Client: A tryptophan sits in a leucine- and glycine-rich loop of my target, a YceI-like lipid/polyisoprenoid-binding domain protein from Actinomycetota. My minibinder is modelled against that loop, a nearby strand and a helix.

Target sequence: MSIVADTSAAVIPSGTWSIDPSHSTVEFQIKHLGLATVKGRAPVVAGSIEGGPQPSIEGTVAVSSITTFDETRDGHLQSPDFFDAERYPELRFVSTGVEIQGDTLVVQGDLTIKGVTRPVELRGVFAGTGIDPWGNERIGIELAGTIDRNEFGVSWNAPLPGGGFLLPDVVQLSASFSAVKAA

Starting binder: QNVNYDDLLPGAQAIYDLFRQMLRERGYTEEEIRNIDLDENEEIRRLFRAYMRQHGYSELIIIFM

Backbone model:
Amino acid sequence: MSIVADTSAAVIPSGTWSIDPSHSTVEFQIKHLGLATVKGRAPVVAGSIEGGPQPSIEGTVAVSSITTFDETRDGHLQSPDFFDAERYPELRFVSTGVEIQGDTLVVQGDLTIKGVTRPVELRGVFAGTGIDPWGNERIGIELAGTIDRNEFGVSWNAPLPGGGFLLPDVVQLSASFSAVKAA
Amino acid sequence: QNVNYDDLLPGAQAIYDLFRQMLRERGYTEEEIRNIDLDENEEIRRLFRAYMRQHGYSELIIIFM
């Protein structure tokens, strides 16, 4: 009797898969004060997934496309206090390793925010393959993880009346990718 | 939200107290207050932001509510 790992360890099908910005989103959450969550999202404006035995994932988000659904807050996020969008208009992720551990897709990669690159680990699932209504082959990937915003120089905070600070350091991240097989 | 008040820092406790005060003034029961998810109720969020302004909070703090 053997305990054998799934022989389909390379889950992402071979080929180059172009990320579809209309169906691919990065989200973030800042849970603060025990009372409220600030949620933000942006489309993945460019990127690709390589499948097969050495898979890779990369993606780019335009900082100008980030919304938290509050125009004043979004303006503050564009400023030098946060993303400094005039100088650093893009967020970038480039995988350094993609593998399956059990049912979990584990992605190591370099995340660049505000000109600072740090390794991060994202975990999630290969959500499957399919043919869309237009006949295109598609794959789906869901990933999540956390970062400490101070490591990227996104360290603005505000003291609260009565003590303490407004924002925590840890930001929850998630990404949902839909990608179409390149011709 | 299901908030553990005793785990909050004093500044956060003050904001939570203000939130409950506003809701009591508007006739919400304690059970309703415990179950309100500010993240899912834009009308209450908007009312609370106005209430915070009336109580002297800065716009930089308010925009994160």
């Amino acid at each position: 009797m053997s305990i054998v790992a799934d022989t389909s360890a390379a889950v992402i099908p071979s080929g180059t898969w172009s990320i579809d910005p209309s169906h691919s989103t990065v989200e973030f959450q800042i849970k603060h004060l025990g009372l409220a969550t600030v949620k933000g999202r942006a489309p993945v404006v460019a990127g690709s997934i390589e499948g097969g035995p050495q898979p890779s994932i990369e993606g780019t988000v335009a900082v100008s496309s980030i919304t938290t659904f509050d125009e004043t807050r979004d303006g503050h996020l564009q400023s030098p206090d946060f993303f400094d969008a005039e100088r650093y208009p893009e967020l970038r992720f480039v995988s350094t390793g993609v593998e399956i551990q059990g049912d979990t897709l584990v992605v190591q990669g370099d995340l660049t925010i505000k000109g600072v690159t740090r390794p991060v680990e994202l975990r999630g699932v290969f959500a499957g393959t399919g043919i869309d209504p237009w006949g295109n082959e598609r794959i789906g990937i869901e990933l999540a993880g956390t970062i400490d915003r101070n490591e990227f120089g996104v360290s603005w905070n505000a003291p609260l009346p009565g003590g303490g600070f407004l924002l925590p350091d840890v930001v929850q991240l998630s990404a949902s990718f839909s990608a179409v097989k390149a011709a | 939200q299901n908030v553990n008040y005793d785990d909050l820092l004093p500044g956060a406790q003050a904001i939570y107290d203000l939130f409950r005060q506003m809701l009591r003034e508007r006739g919400y029961t304690e059970e309703e207050i415990r179950n309100i998810d500010l993240d899912e109720n834009e009308e209450i969020r908007r009312l609370f932001r106005a209430y915070m302004r009336q109580h002297g909070y800065s716009e930089l703090i308010i925009i994160f509510m």

Consultant: Every structure and binding effect here comes from computation, with no experimental measurement behind it. Substituted residues are the binder's, and their contact partners are the target's. The parent is the best design so far.

Client: Ile15 touches Leu160, Asp39 hydrogen-bonds to Thr37, and Phe64 nestles among Arg73, Phe82, Trp156, Leu166 and Leu167. Do Ile15→Val, Asp39→Leu and Phe64→Val compromise recognition?

Consultant: Yes, predicted recognition is compromised, and no reliable pose emerges. Two hydrophobic side chains shrink and a hydrogen-bonding one disappears, so any could be responsible.

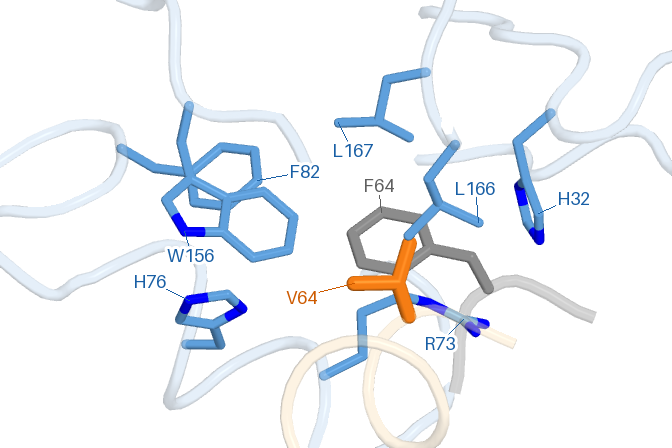
Phe64→Val near target Phe82, Trp156 and Leu166, with the old side chain gray, the new orange and target residues blue. These views use one predicted model apiece and draw its polar contacts as dashes; the text follows the consensus of the predictions, so the two can differ.

Client: Leu9 grazes Gly164, and Leu38 rests on Leu35. How does the variant with Leu9→Thr and Leu38→Phe fare?

Consultant: Far better in the prediction, so it becomes the parent. Thr9 hydrogen-bonds to the Gly163 backbone and packs against Gly164, while the broader Phe38 covers both Leu35 and Ala36. Either could supply the gain.

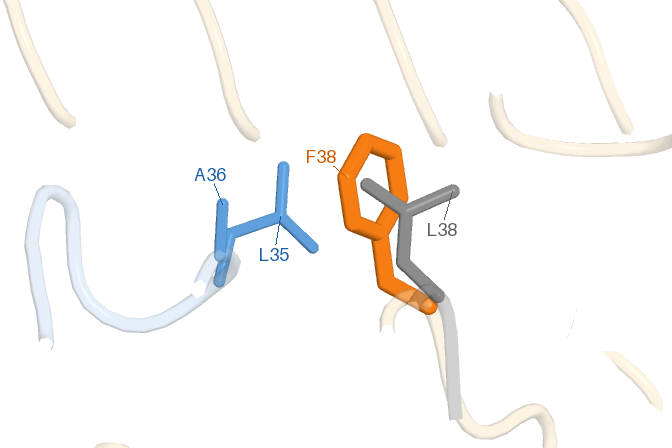
Leu38→Phe beside target Leu35 and Ala36.

Client: Gln1 has no steady partner, Val3 touched Gly34 at the start, and Thr9 bonds to Gly163. Would you expect Gln1→Asn, Val3→Lys and Thr9→Ala to help?

Consultant: Yes, they should help, and all three carry forward. Asn1 and Lys3 make no lasting contact and Ala9 only brushes the glycines, but binder Leu8 now reaches Leu33. Thr9's hydrogen bond appears dispensable.

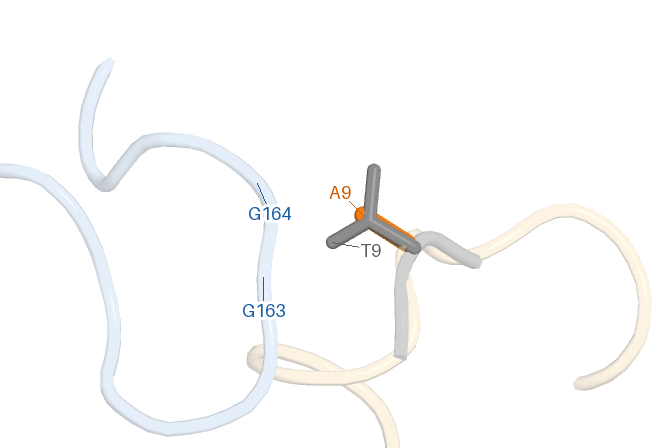
Thr9→Ala beside target Gly163 and Gly164.

Client: Ala9 skims those glycines, Phe48 grazes Leu35, and Ile63 lies against Thr72, Arg73 and His76. Ala9→Val, Phe48→Arg and Ile63→Val: good idea or bad?

Consultant: Bad; predicted binding drops sharply. Val9 packs against Gly164, but Arg48 finds no steady partner and Val63 misses His76. Binder Leu8 loses Leu33, Phe38 loses Ala36, and binder Arg45 approaches the target's Arg73. Lost packing and charge repulsion may both contribute.

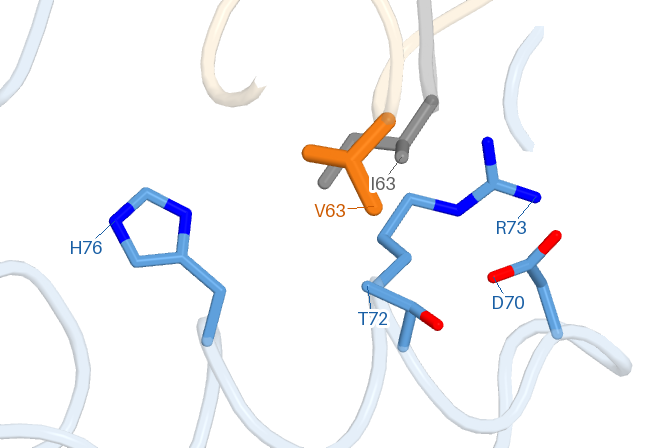
Ile63→Val beside target Thr72, Arg73 and His76.

Client: Tyr16 and Phe38 both lean on Leu35. True or false: Tyr16→Phe with Phe38→Gln would cost binding.

Consultant: True, the predicted loss is large, with no dependable pose. Polar glutamine may cover Leu35 and Ala36 poorly, though the missing tyrosine hydroxyl could also matter.

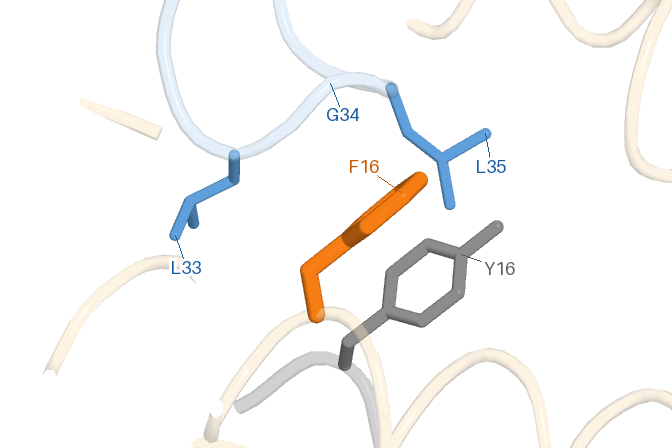
Tyr16→Phe near target Leu33, Gly34 and Leu35.

Client: At those same Leu35 contacts, do Tyr16→Ile and Phe38→Met compromise recognition?

Consultant: No, predicted recognition is about unchanged, and the parent stays. Both still touch Leu35 and Met38 also covers Ala36, though binder Ile63 loses His76. Nonaromatic hydrophobic side chains can apparently serve here, at least as this pair.

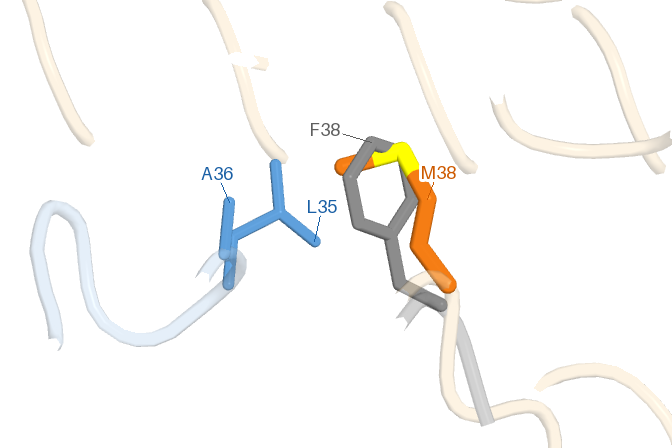
Phe38→Met beside target Leu35 and Ala36.

Client: How does Tyr16→Leu fare alone, again at the Leu35 contact?

Consultant: Far worse, by prediction. Leu16 still touches Leu35, but the binder's packing rearranges: Ile15 loses Leu33, Phe19 loses Leu35, and Leu8 shifts from Leu33 to Leu35. Phe48 gains Leu33 and Ile61 gains Ala158, seemingly without compensating. Since isoleucine was tolerated alongside Met38, shape and neighbours probably matter beyond hydrophobicity.

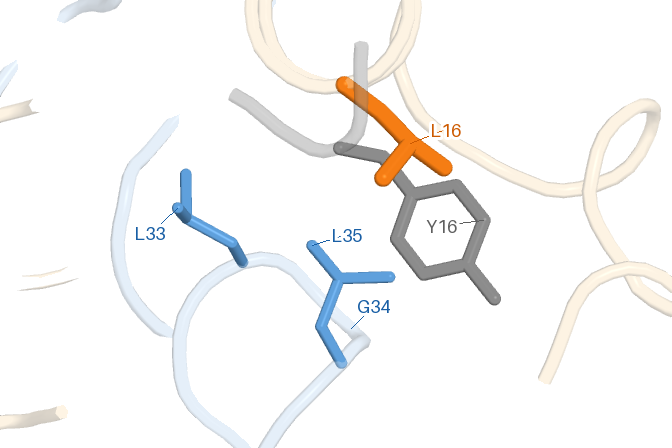
Tyr16→Leu near target Leu33, Gly34 and Leu35.

Client: Phe48 skims Leu35, Leu60 touches Trp156, and Phe64 fills the pocket beside that tryptophan. Would you expect Phe48→Arg, Leu60→Ile and Phe64→Leu to help?

Consultant: No, they should hinder engagement severely, and the complex cannot be placed with confidence. Leucine may underfill the pocket, but Arg48 also appeared in an earlier losing variant, and Ile60 is not tested alone.

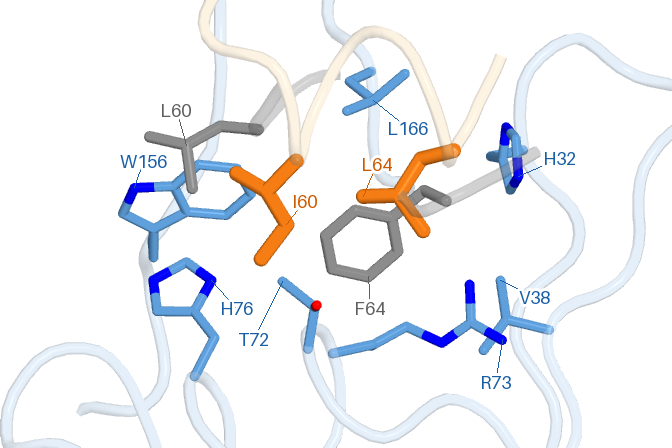
Phe64→Leu and Leu60→Ile near target Arg73, Trp156 and Leu166.

Client: Ala9 and Pro10 brush the glycine loop around Gly163, and Ala12 touches Leu33. Ala9→Gln, Pro10→Thr and Ala12→Tyr: good idea or bad?

Consultant: Bad; computed binding falls steeply, leaving no trustworthy pose. Tyrosine might crowd Leu33, or losing proline might alter the start of the binder's second helix.

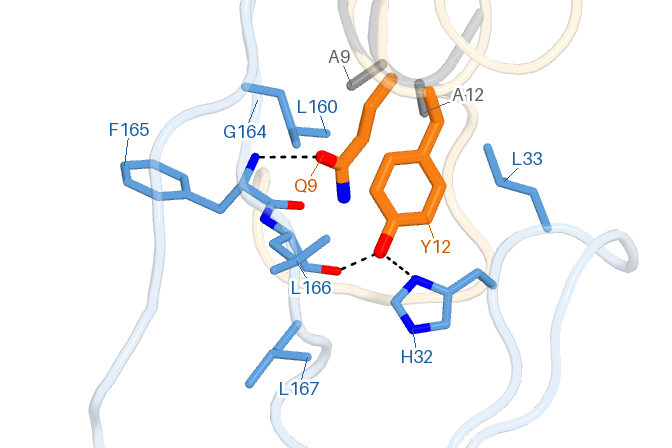
Ala12→Tyr and Ala9→Gln near target Leu33, Leu160 and Gly164.

Client: Ile63 packs against Thr72, Arg73 and His76, with a backbone hydrogen bond to Arg73. True or false: Ile63→Glu would cost binding.

Consultant: False; it gains predicted binding and becomes the parent. Glu63 gives up Thr72 but keeps the other contacts and adds a hydrogen bond to His76. That bond plausibly explains this single substitution's gain, and a negative charge may also suit the surroundings of Arg73.

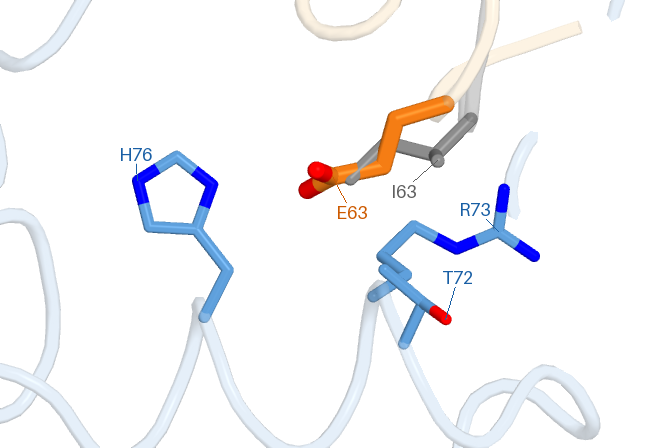
Ile63→Glu beside target Thr72, Arg73 and His76.

Client: Asp39 bonds to Thr37's side chain and backbone, and Phe64 sits against Trp156 in its pocket. Do Asp39→Phe and Phe64→Trp compromise recognition?

Consultant: Yes, predicted recognition suffers. Phe39 packs against Leu35 and Ala36 but forfeits the Thr37 bonds. Trp64 reaches Ile30 and Leu77 while losing Trp156, and binder Tyr16 loses Gly34. The added hydrophobic contacts apparently fail to repay those losses.

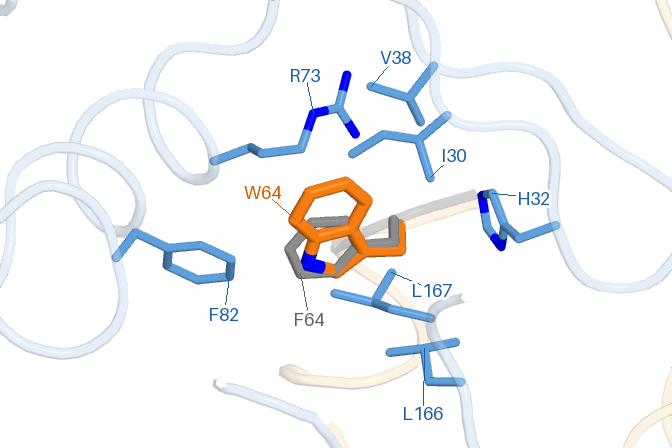
Phe64→Trp among target Ile30, Phe82, Leu166 and Leu167.

Client: Phe19 rests on Leu35, Glu63 bonds to His76, and Phe64 occupies the pocket. How does the variant with Phe19→Leu, Glu63→Leu and Phe64→Leu fare?

Consultant: Far worse in the model, with no credible pose. Two aromatic rings go, and leucine's side chain cannot hydrogen-bond to His76; their effects cannot be separated.

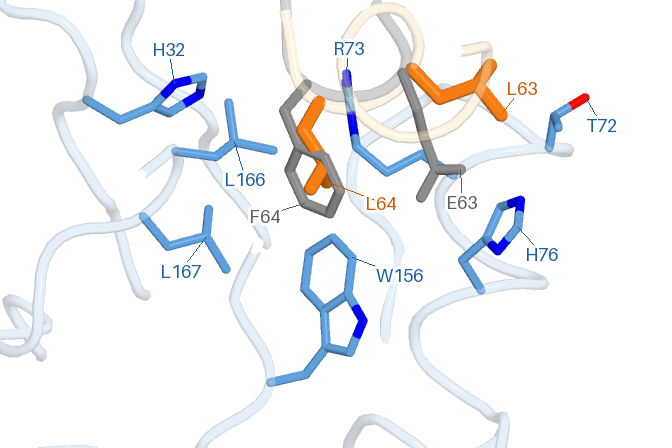
Phe64→Leu and Glu63→Leu near target Arg73, His76 and Trp156.

Client: Ala12 touches Leu33, while Asp39 packs against Ala36 and bonds to Thr37. Would you expect Ala12→Met and Asp39→Glu to help?

Consultant: No, they should hinder engagement. Met12 trades Leu33 for His32, Ala36 and Leu160. Glu39 forms salt bridges with target Lys31 and Lys39, and binder Glu40 also pairs with Lys39. However, the bond to Thr37's backbone goes, and binder Ile15, Tyr16 and Phe38 each lose a contact. The longer side chains may disturb the close fit along the strand.

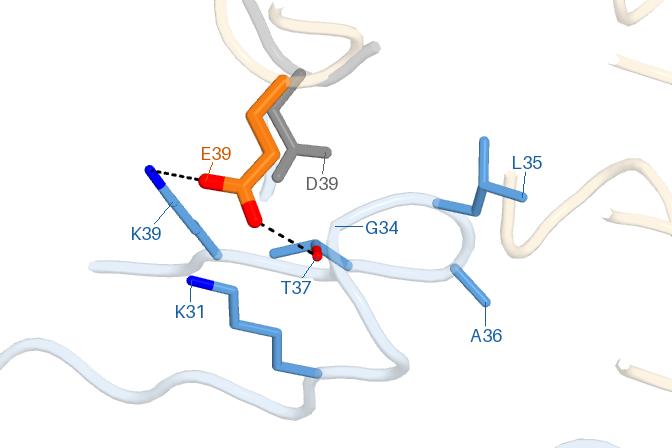
Asp39→Glu near target Lys31, Thr37 and Lys39.

Client: Ala12 and Ile15 touch Leu33, and Phe19 touches Leu35. Ala12→Phe, Ile15→Asp and Phe19→Ile: good idea or bad?

Consultant: Bad; predicted binding drops heavily, and the pose is uncertain. A charge against leucine is likely costly, as may be the extra bulk at position 12 or the lost ring at 19.

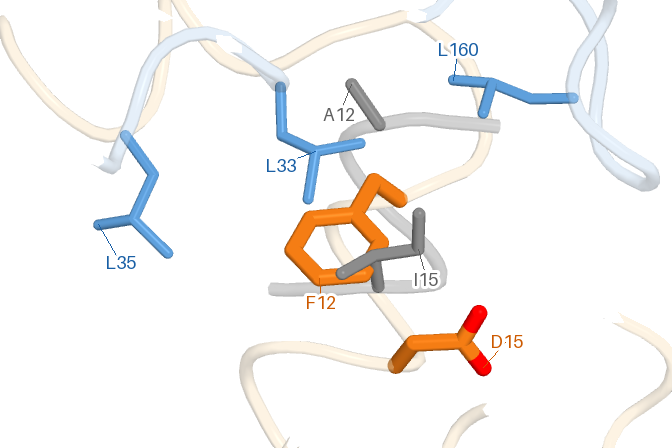
Ala12→Phe and Ile15→Asp near target Leu33, Leu35 and Leu160.

Client: Ile61 contacts Leu160 and Leu166, Glu63 holds Arg73 and His76, and Phe64 fills the pocket. True or false: Ile61→Val, Glu63→Gln and Phe64→Ala would cost binding.

Consultant: True, much predicted binding is lost. Val61 keeps only Leu160, Gln63 touches only Thr72, and Ala64 retains just Trp156 and a backbone bond to His32. Binder Asp39 pairs with Arg73 and binder Arg45 reaches Phe69 and Asp70, suggesting a shifted pose that cannot offset the emptied pocket and other losses.

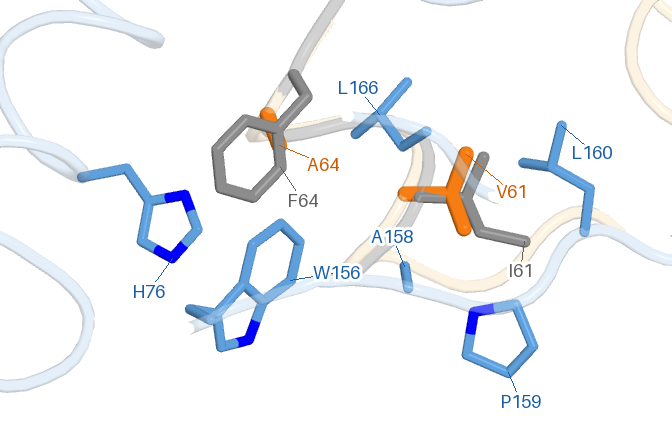
Phe64→Ala and Ile61→Val near target Trp156, Leu160 and Leu166, with the old binder laid onto the new pose.

Client: Phe38 covers Leu35 and Ala36, Glu63 bonds to His76, and Phe64 contacts the pocket walls. Do Phe38→Tyr, Glu63→Asp and Phe64→Ser compromise recognition?

Consultant: Yes, severely in the prediction, and no convincing pose remains. Small, polar serine seems ill suited to a largely hydrophobic pocket, and aspartate may fall short of His76. Tyr38's role is unclear.

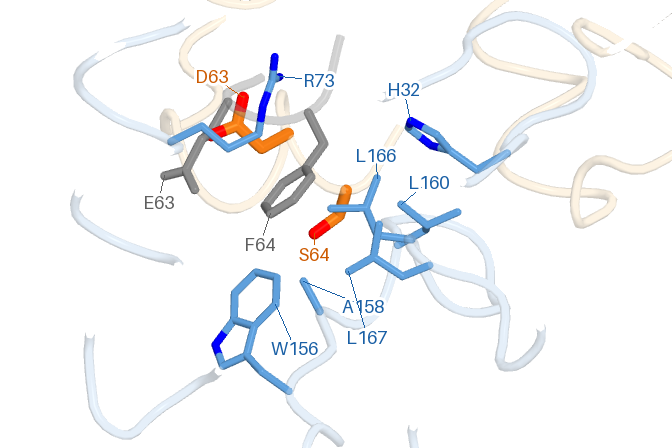
Phe64→Ser and Glu63→Asp near target Arg73, Trp156 and Leu166, with the variant laid onto the earlier design's pose.

Client: Glu63 holds His76, Phe64 sits in the pocket, and Met65 touches Leu33. How does the variant with Glu63→Phe, Phe64→Tyr and Met65→Leu fare?

Consultant: It is predicted to fare far worse. Tyr64 keeps most pocket contacts and hydrogen-bonds to His76, and Leu65 still touches Leu33. But Phe63 loses His76, binder Tyr16 loses Gly34, and the salt bridge from binder Arg49 to Asp70 breaks. The lost polar contacts may outweigh the new one.

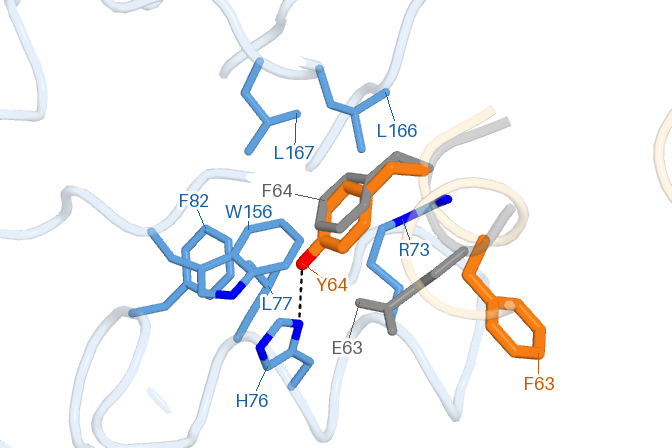
Phe64→Tyr and Glu63→Phe near target Arg73, His76 and Trp156.

Client: Which design is best overall?

Consultant: The one carrying Gln1→Asn, Val3→Lys, Leu9→Ala, Leu38→Phe and Ile63→Glu. It is predicted to bind far better than the start, with a confidently modelled interface.

Final binder: NNKNYDDLAPGAQAIYDLFRQMLRERGYTEEEIRNIDFDENEEIRRLFRAYMRQHGYSELIIEFM

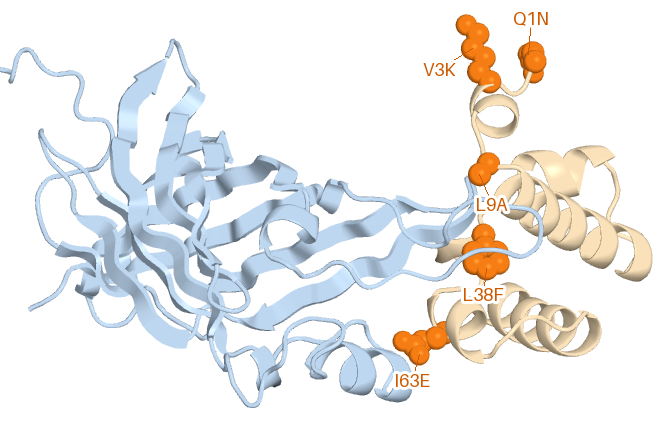
The final complex, with the target pale blue, the binder pale orange and side chains differing from the start as orange spheres.

Client: What does this target want from a binder?

Consultant: The predictions favor phenylalanine at binder position 64, in the pocket of target Val38, Arg73, Phe82, Trp156, Leu166 and Leu167. Every variant replacing it does worse, though each carries other substitutions too. Beside it, binder Leu60 and Ile61 cover Trp156, Leu160 and Leu166.

They also favor hydrophobic cover for target Leu33 and Leu35, from binder Leu8, a small Ala12, Ile15, Tyr16, Phe19 and Phe38; the Ile16 and Met38 pair is tolerated. The favored polar contacts are binder Glu63 with His76, Asp39 with Thr37, and Arg49 with Asp70.

The predictions argue against Leu16 on its own. More tentatively, because these substitutions came in groups, they discourage bulk at position 12, charge at 15 or 48, glutamine at 38, and trading Asp39's hydrogen bonds for extra packing or salt bridges.